Q: How can a nanobody grip a site where greasy side chains and exposed backbone lie among charged residues? The target is the biopolymer transporter ExbD from Chloroflexota, possibly a single domain.

Target: MMSNNPDDFRIQSFDTPKLYELRVDGRLGRESASWFEDMTLTVDESTSPVQTVIQGHIRDEAALYGLISRIRDLGLTLLSVNRVEKEEDS

Starting nanobody: QVQLQESGGGLVQAGGSLRLSCAASGYTSSIVLMGWYRQAPGKEREFVAAIARGGRTKYADSVKGRFTISRDNAKNTVYLQMNSLKPEDTAVYYCAAETSGYEALEYWGQGTQVTVSS

The predicted pose of the binder on its target:
Amino acid sequence: MMSNNPDDFRIQSFDTPKLYELRVDGRLGRESASWFEDMTLTVDESTSPVQTVIQGHIRDEAALYGLISRIRDLGLTLLSVNRVEKEEDS
Amino acid sequence: QVQLQESGGGLVQAGGSLRLSCAASGYTSSIVLMGWYRQAPGKEREFVAAIARGGRTKYADSVKGRFTISRDNAKNTVYLQMNSLKPEDTAVYYCAAETSGYEALEYWGQGTQVTVSS
């Protein structure tokens, strides 16, 4: 039924989880990292200074802002928020 | 450098309460997380509770509803209010602090003994 609907041009809502990548400055300690156990954390050493990459599926907009708030509450410096998947035109 | 000093441990009867304190000194501006771990004889050290710079808290399941962690930012001091204490809570309680940045460092206090008698 897709493509035959004149509403096909609407921006897809947060009705399915989307893959996001968040980058913070520096490294997280063991306990801080455990606050993101629902996510995949890696250290990107190709940047100077190093960054921690937090990646995972986020089910809705409230969960995204909740994750950003968690980063802020730990005093981490948020560098970027990106949706890993390309926009729907692909 | 960060130094942590615990206080408030002791002997208490089951069902009783204690309040632990941990004062941080030195270069405390980089601390993003403070908390408590405990170690009973013959067991591994386990997480109890933590509080972030922004006030968000986390608790081990075994202490939820009985223990409350709080922070006085002006004094760089974290408190653990322990209510409804059980003999299973008997342990040495350690304060810990984590920094963030280029290096993420952990600092530990020397520990304070909590003994809960039945």

A: It must cover the nonpolar surface while giving buried polar groups partners in place of water. All structures and outcomes here are computed predictions, not assay results. Numbering is sequential along each chain, with no antibody scheme, and residues are the binder's unless called the target's. Each round's swaps are made on the reference, the best design so far.

Q: Val32 touches target Leu74, while Glu98 hydrogen-bonds to target Ser32 and the backbone from Arg30 to Ser32. Is Val32Leu with Glu98Asp predicted to bind better?

A: No, predicted far worse. The pose shifts, and although Leu32 adds target Gly75, Asp98 only grazes target Ser32. Aspartate may be too short for those backbone bonds, but either swap could be responsible.

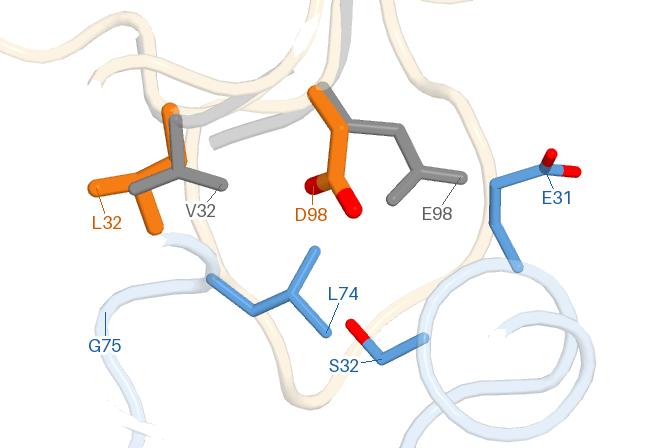
Glu98Asp and Val32Leu near target Glu31, Ser32 and Leu74, with the old binder overlaid on the new pose, old side chains gray, new ones orange and target residues blue. The close-ups each come from a single predicted structure, whose polar contacts are dashed; only those that persist from model to model count as bonds in the text.

Q: Would Val32Thr alone, at that contact with target Leu74, be expected to raise or lower binding?

A: Most likely neither, so valine stays. Thr32 hydrogen-bonds to target Ser32 instead, perhaps an even trade.

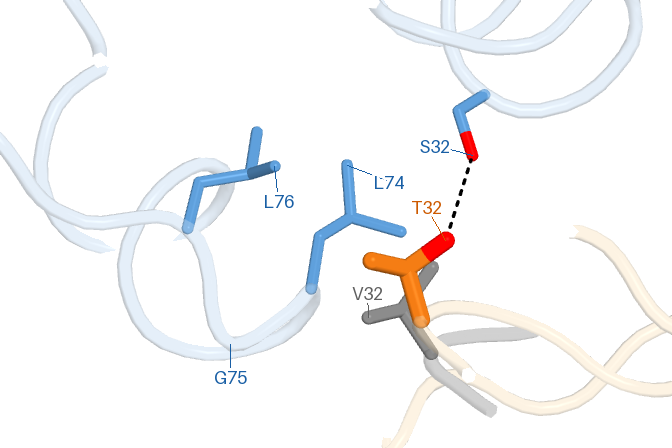
Val32Thr beside target Ser32 and Leu74.

Q: Leu33 rests against target Glu31, Trp35 and Leu74. What is the predicted impact of Leu33Phe?

A: Negative. The ring adds target Ser32, but Phe47 loses target Glu31 and Ala52 loses target Trp35, suggesting that its bulk displaces neighbours.

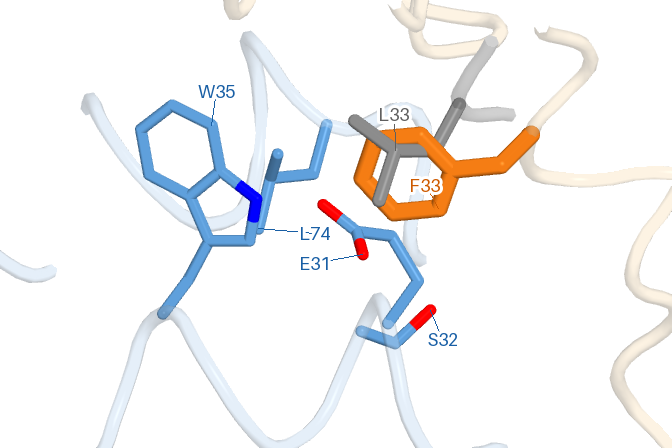
Leu33Phe among target Glu31, Ser32, Trp35 and Leu74.

Q: Ala52 touches target Trp35 and Leu74, and Tyr102 brushes target Arg27. Do Ala52Leu and Tyr102Asp together raise, lower or preserve predicted binding?

A: They raise it, and both enter the reference. Leu52 also reaches target Asp73, while Asp102 meets target Pro49 and makes a backbone hydrogen bond to target Arg27. Fuller packing or a better seated CDR3 loop could explain the gain.

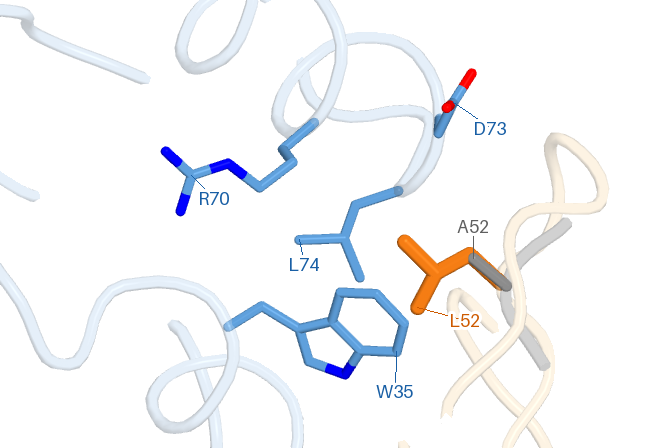
Ala52Leu against target Trp35, Asp73 and Leu74.

Q: Leu33 now touches target Glu31 and Ser32, and Gly101 bonds backbone to backbone with target Arg27. Up, down or flat after Leu33Ile and Gly101Met?

A: Predicted binding is sharply down. Ile33 exchanges target Ser32 for Trp35, and Met101 loses the backbone bond. The loop may need glycine's flexibility, though the paired swap clouds that.

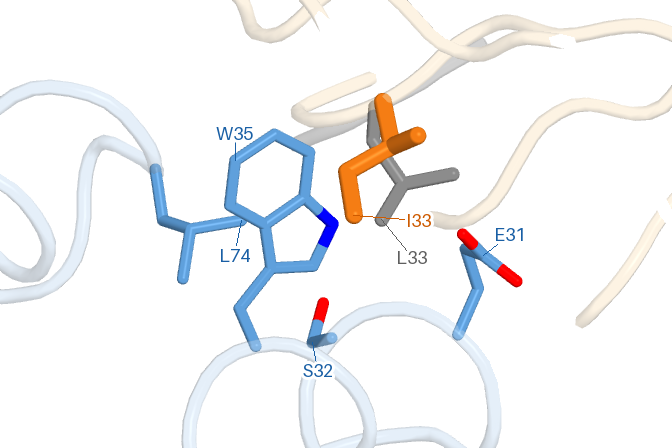
Leu33Ile near target Glu31, Ser32 and Trp35.

Q: Gly54 makes only a backbone hydrogen bond with target Asp73. How does Gly54Phe affect the computed favourability of binding?

A: It goes up, and Phe54 joins the reference. The bond survives while the ring lies against target Arg72, Asp73 and Gly75, probably covering surface that glycine leaves bare.

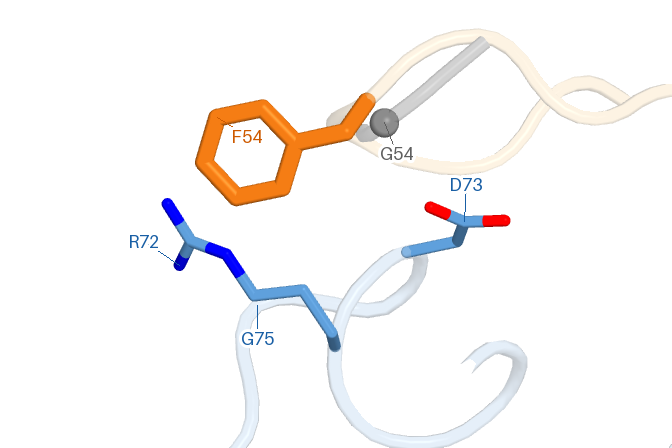
Gly54Phe with target Arg72, Asp73 and Gly75.

Q: Lys58 hydrogen-bonds to target Ser34 and leans on target Trp35, while Glu98 holds the target backbone. Is Lys58His with Glu98Leu predicted to be better?

A: No, far worse. No reliable binding arrangement emerges, so new contacts cannot be read. Leucine's side chain cannot accept glutamate's hydrogen bonds, but losing lysine may matter too.

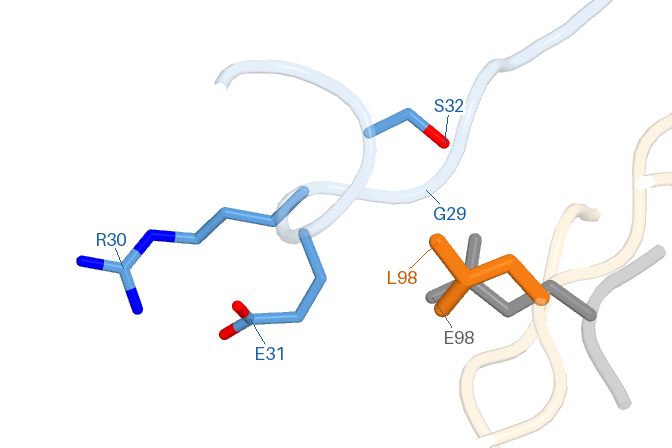
Glu98Leu with target Gly29 through Ser32.

Q: Glu106 forms a salt bridge with target Arg30. Would Glu106Leu be expected to raise or lower binding?

A: Raise it, most likely, so the reference takes Leu106. It lies against target Glu31. An exposed salt bridge often earns little, and shedding negative charge near that glutamate may help.

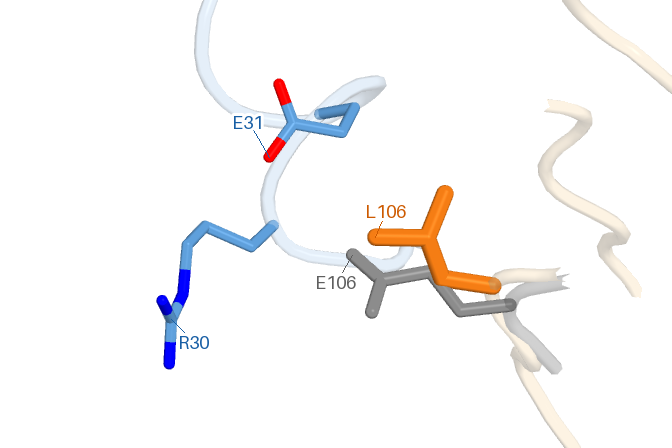
Glu106Leu beside target Arg30 and Glu31.

Q: Phe54 covers target Arg72, Asp73 and Gly75. How would you describe the impact of Phe54Asn?

A: Negative, in the prediction. Asn54 hydrogen-bonds to the backbone of target Arg72 but leaves target Gly75. The added bond apparently cannot replace the ring's packing.

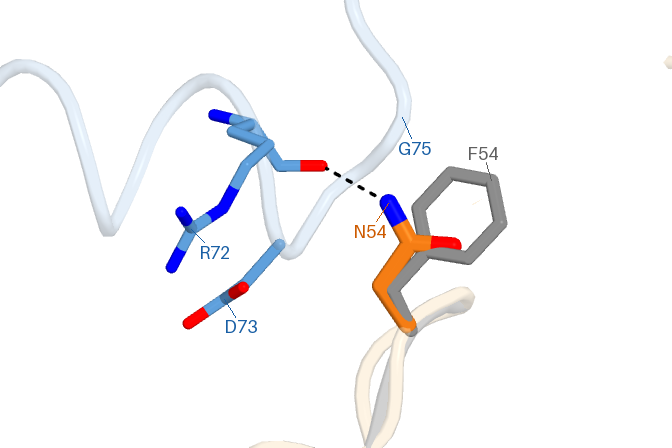
Phe54Asn near target Arg72, Asp73 and Gly75.

Q: Leu52 nestles against target Trp35, Asp73 and Leu74. Does Leu52Ile raise, lower or preserve modelled binding?

A: It lowers it greatly. Isoleucine touches the same residues, so the contacts do not explain this. Branching nearer the backbone may fit poorly.

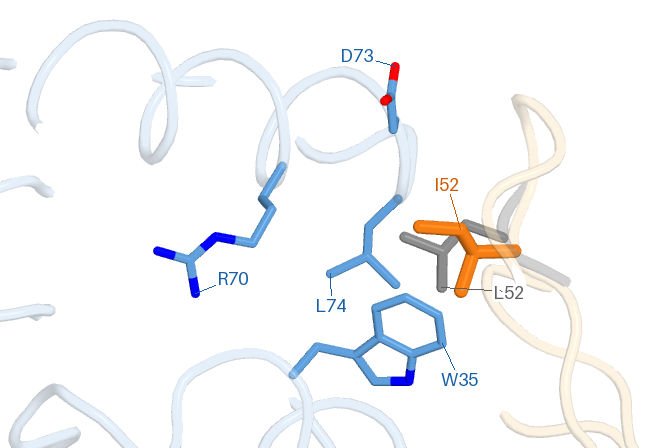
Leu52Ile among target Trp35, Asp73 and Leu74.

Q: Against those same target residues, is binding up, down or flat after Leu52Pro?

A: Predicted down. Proline keeps those partners, but Arg56 loses target Trp35, Ser69 and Arg70, perhaps because the rigid ring reshapes CDR2.

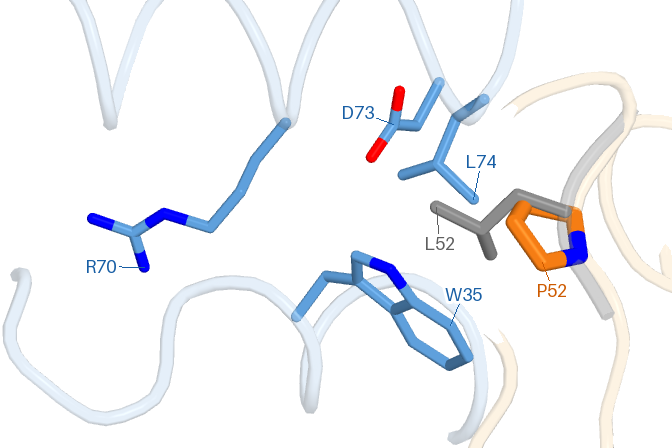
Leu52Pro with target Trp35, Arg70, Asp73 and Leu74.

Q: Lys58 meets target Ser34 and Trp35. How does Lys58Trp affect the predicted favourability of binding?

A: It falls steeply. Trp58 still touches target Trp35 but lacks the hydrogen bond to target Ser34, which suggests that packing alone is insufficient here.

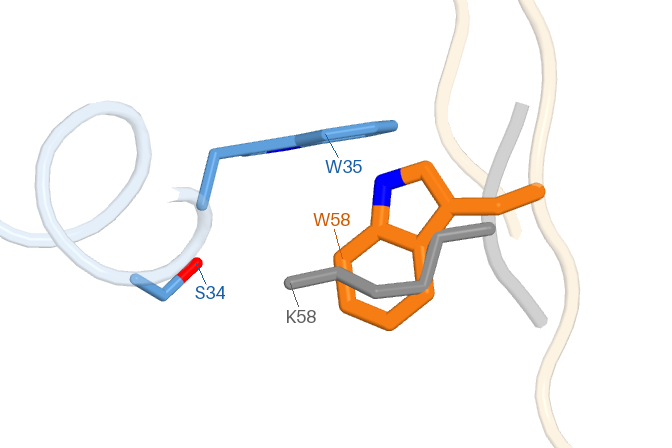
Lys58Trp beside target Ser34 and Trp35.

Q: Is Phe54Ser, which takes the ring off target Arg72, Asp73 and Gly75, predicted to bind better?

A: No, predicted worse. Ser54 adds a hydrogen bond to target Asp73 but gives up the other partners, so lost coverage is the likely cost.

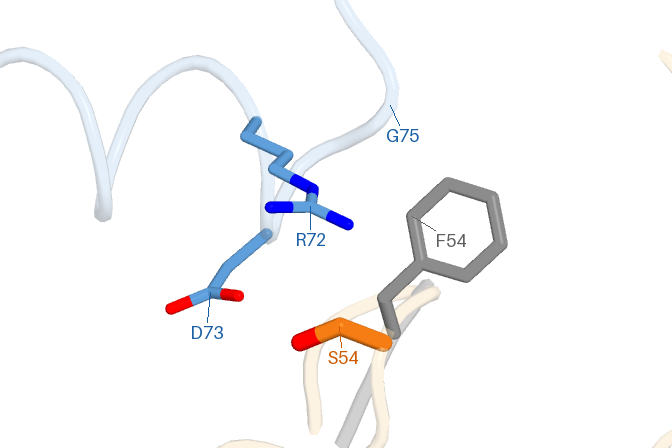
Phe54Ser with target Arg72, Asp73 and Gly75.

Q: Ser100 hydrogen-bonds to the backbone of target Arg27. Would Ser100Val be expected to raise or lower binding?

A: It would likely leave it about the same, and the reference keeps serine. Val100 contacts target Gly26 and Leu76, which may offset the missing bond.

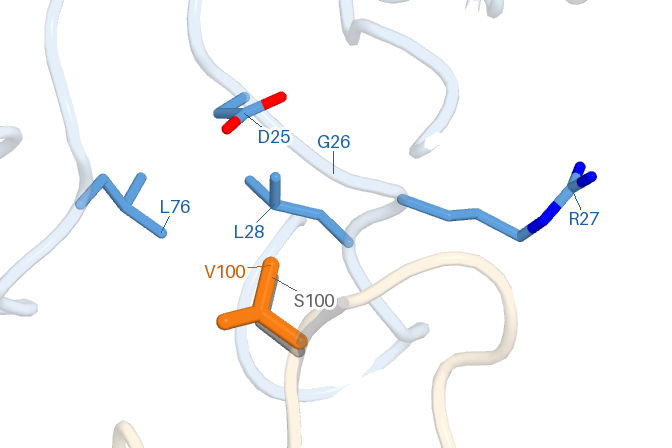
Ser100Val near target Gly26, Arg27 and Leu76.

Q: Glu98 holds the target backbone from Arg30 to Ser32, and Gly101 that of target Arg27. What is the predicted impact of Glu98Arg with Gly101Leu?

A: Strongly negative. Arg98 forms a salt bridge with target Glu31, but Leu101 finds no lasting partner, the pose shifts, and Arg53 and Phe54 lose their backbone bonds to target Asp73. The new charge pair seemingly cannot repay those losses, whichever swap causes them.

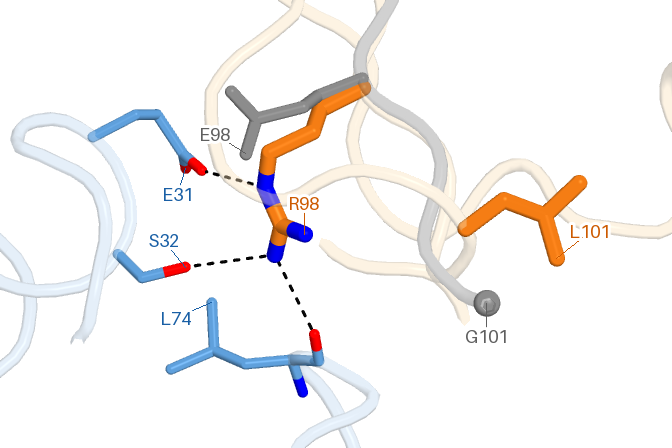
Glu98Arg and Gly101Leu near target Glu31, Ser32 and Leu74, with the old binder overlaid on the new pose.

Q: Consider Phe54Glu, where the ring meets target Arg72, Asp73 and Gly75. Does it raise, lower or preserve binding?

A: It is predicted to lower it. Glu54 retains only target Asp73, with no salt bridge to target Arg72. As with asparagine and serine, the missing ring probably matters.

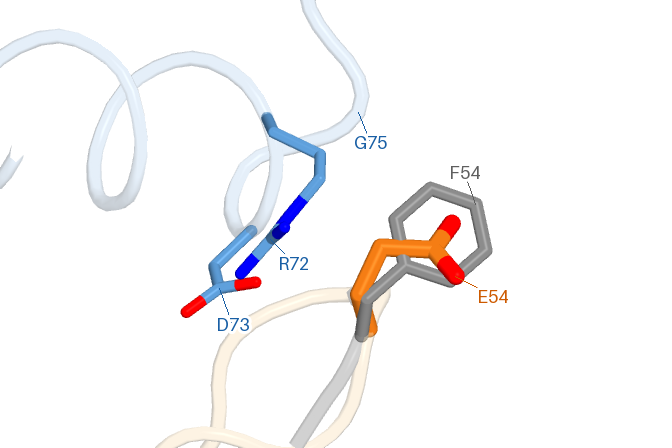
Phe54Glu beside target Arg72, Asp73 and Gly75.

Q: Leu52 touches target Trp35, Asp73 and Leu74, and Ser100 bonds to target Arg27. Up, down or flat after Leu52Ile with Ser100Gly?

A: Far down, by prediction. Ile52 keeps its partners, Gly100 has no stable contact, and Phe54 loses its backbone bond to target Asp73. Since Leu52Ile alone fares badly, it could account for the drop.

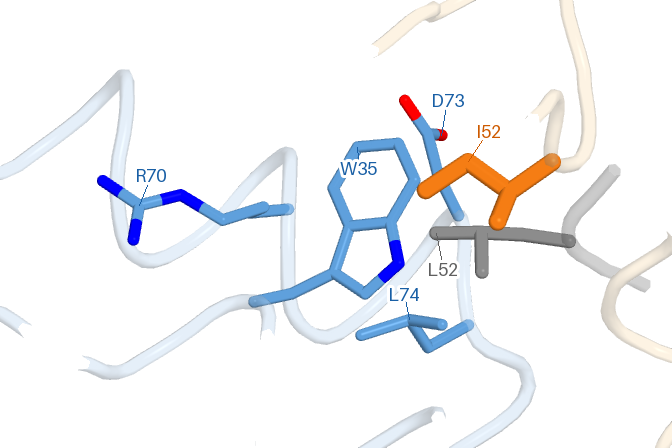
Leu52Ile against target Trp35, Asp73 and Leu74.

Q: How does Leu52Tyr, at that same patch around target Trp35 and Leu74, affect the computed favourability of binding?

A: It drops a long way. Tyr52 hydrogen-bonds to target Trp35 and the backbone of target Glu31, but leaves target Asp73, as does Arg53's backbone. The ring may be too large to let the loop settle.

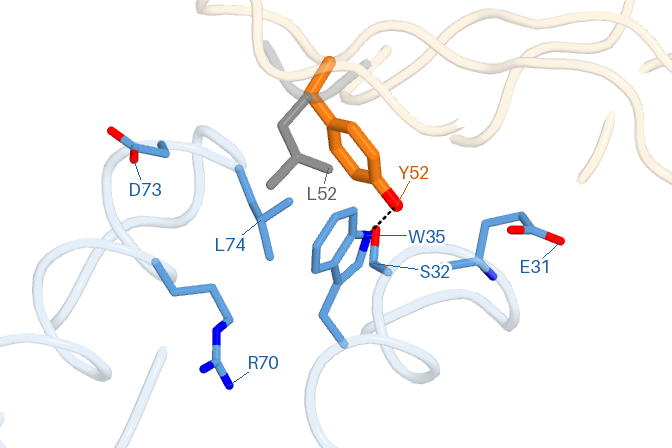
Leu52Tyr among target Glu31, Ser32, Trp35, Asp73 and Leu74.

Q: Is Lys58Ile, replacing the lysine on target Ser34 and Trp35, predicted to be the better binder?

A: No, predicted much worse. Like tryptophan, isoleucine keeps only target Trp35, again pointing to lysine's charged, hydrogen-bonding tip.

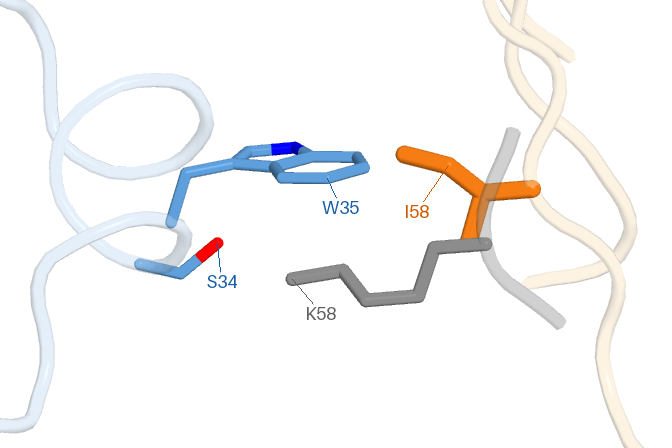
Lys58Ile near target Ser34 and Trp35.

Q: Which design comes out best overall?

A: The one carrying Ala52Leu, Gly54Phe, Tyr102Asp and Glu106Leu. It is predicted to bind far better than the start, with a confidently modelled interface.

Its sequence: QVQLQESGGGLVQAGGSLRLSCAASGYTSSIVLMGWYRQAPGKEREFVAAILRFGRTKYADSVKGRFTISRDNAKNTVYLQMNSLKPEDTAVYYCAAETSGDEALLYWGQGTQVTVSS

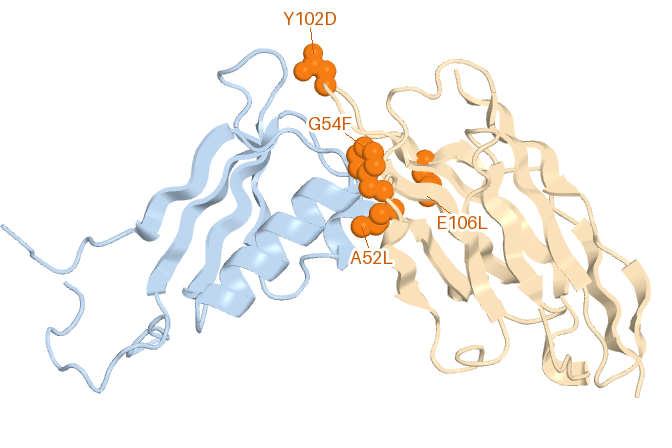
The whole final complex, with the target pale blue, the binder pale orange and side chains that differ from the start as orange spheres.

Q: What does this target want from a binder?

A: The predictions favor shaped nonpolar packing. That means leucine at 52 against target Trp35 and Leu74, phenylalanine at 54 over target Arg72, Asp73 and Gly75, and leucine rather than glutamate at 106 beside target Glu31.

They also favor keeping the polar anchors, with Lys58 on target Ser34 and the CDR2 backbone on target Asp73. Glu98, on the target backbone from Arg30 to Ser32, and Gly101, on target Arg27, look important too, although they, like position 102, change only in paired swaps. Positions 32 and 100 each tolerate a small polar side chain or valine.

Avoid isoleucine, proline or tyrosine at 52, polar replacements for the ring at 54, phenylalanine at 33 and hydrophobic residues at 58. In these predictions, an extra hydrogen bond or salt bridge does not rescue a design that loses the ring's packing or the backbone bonds.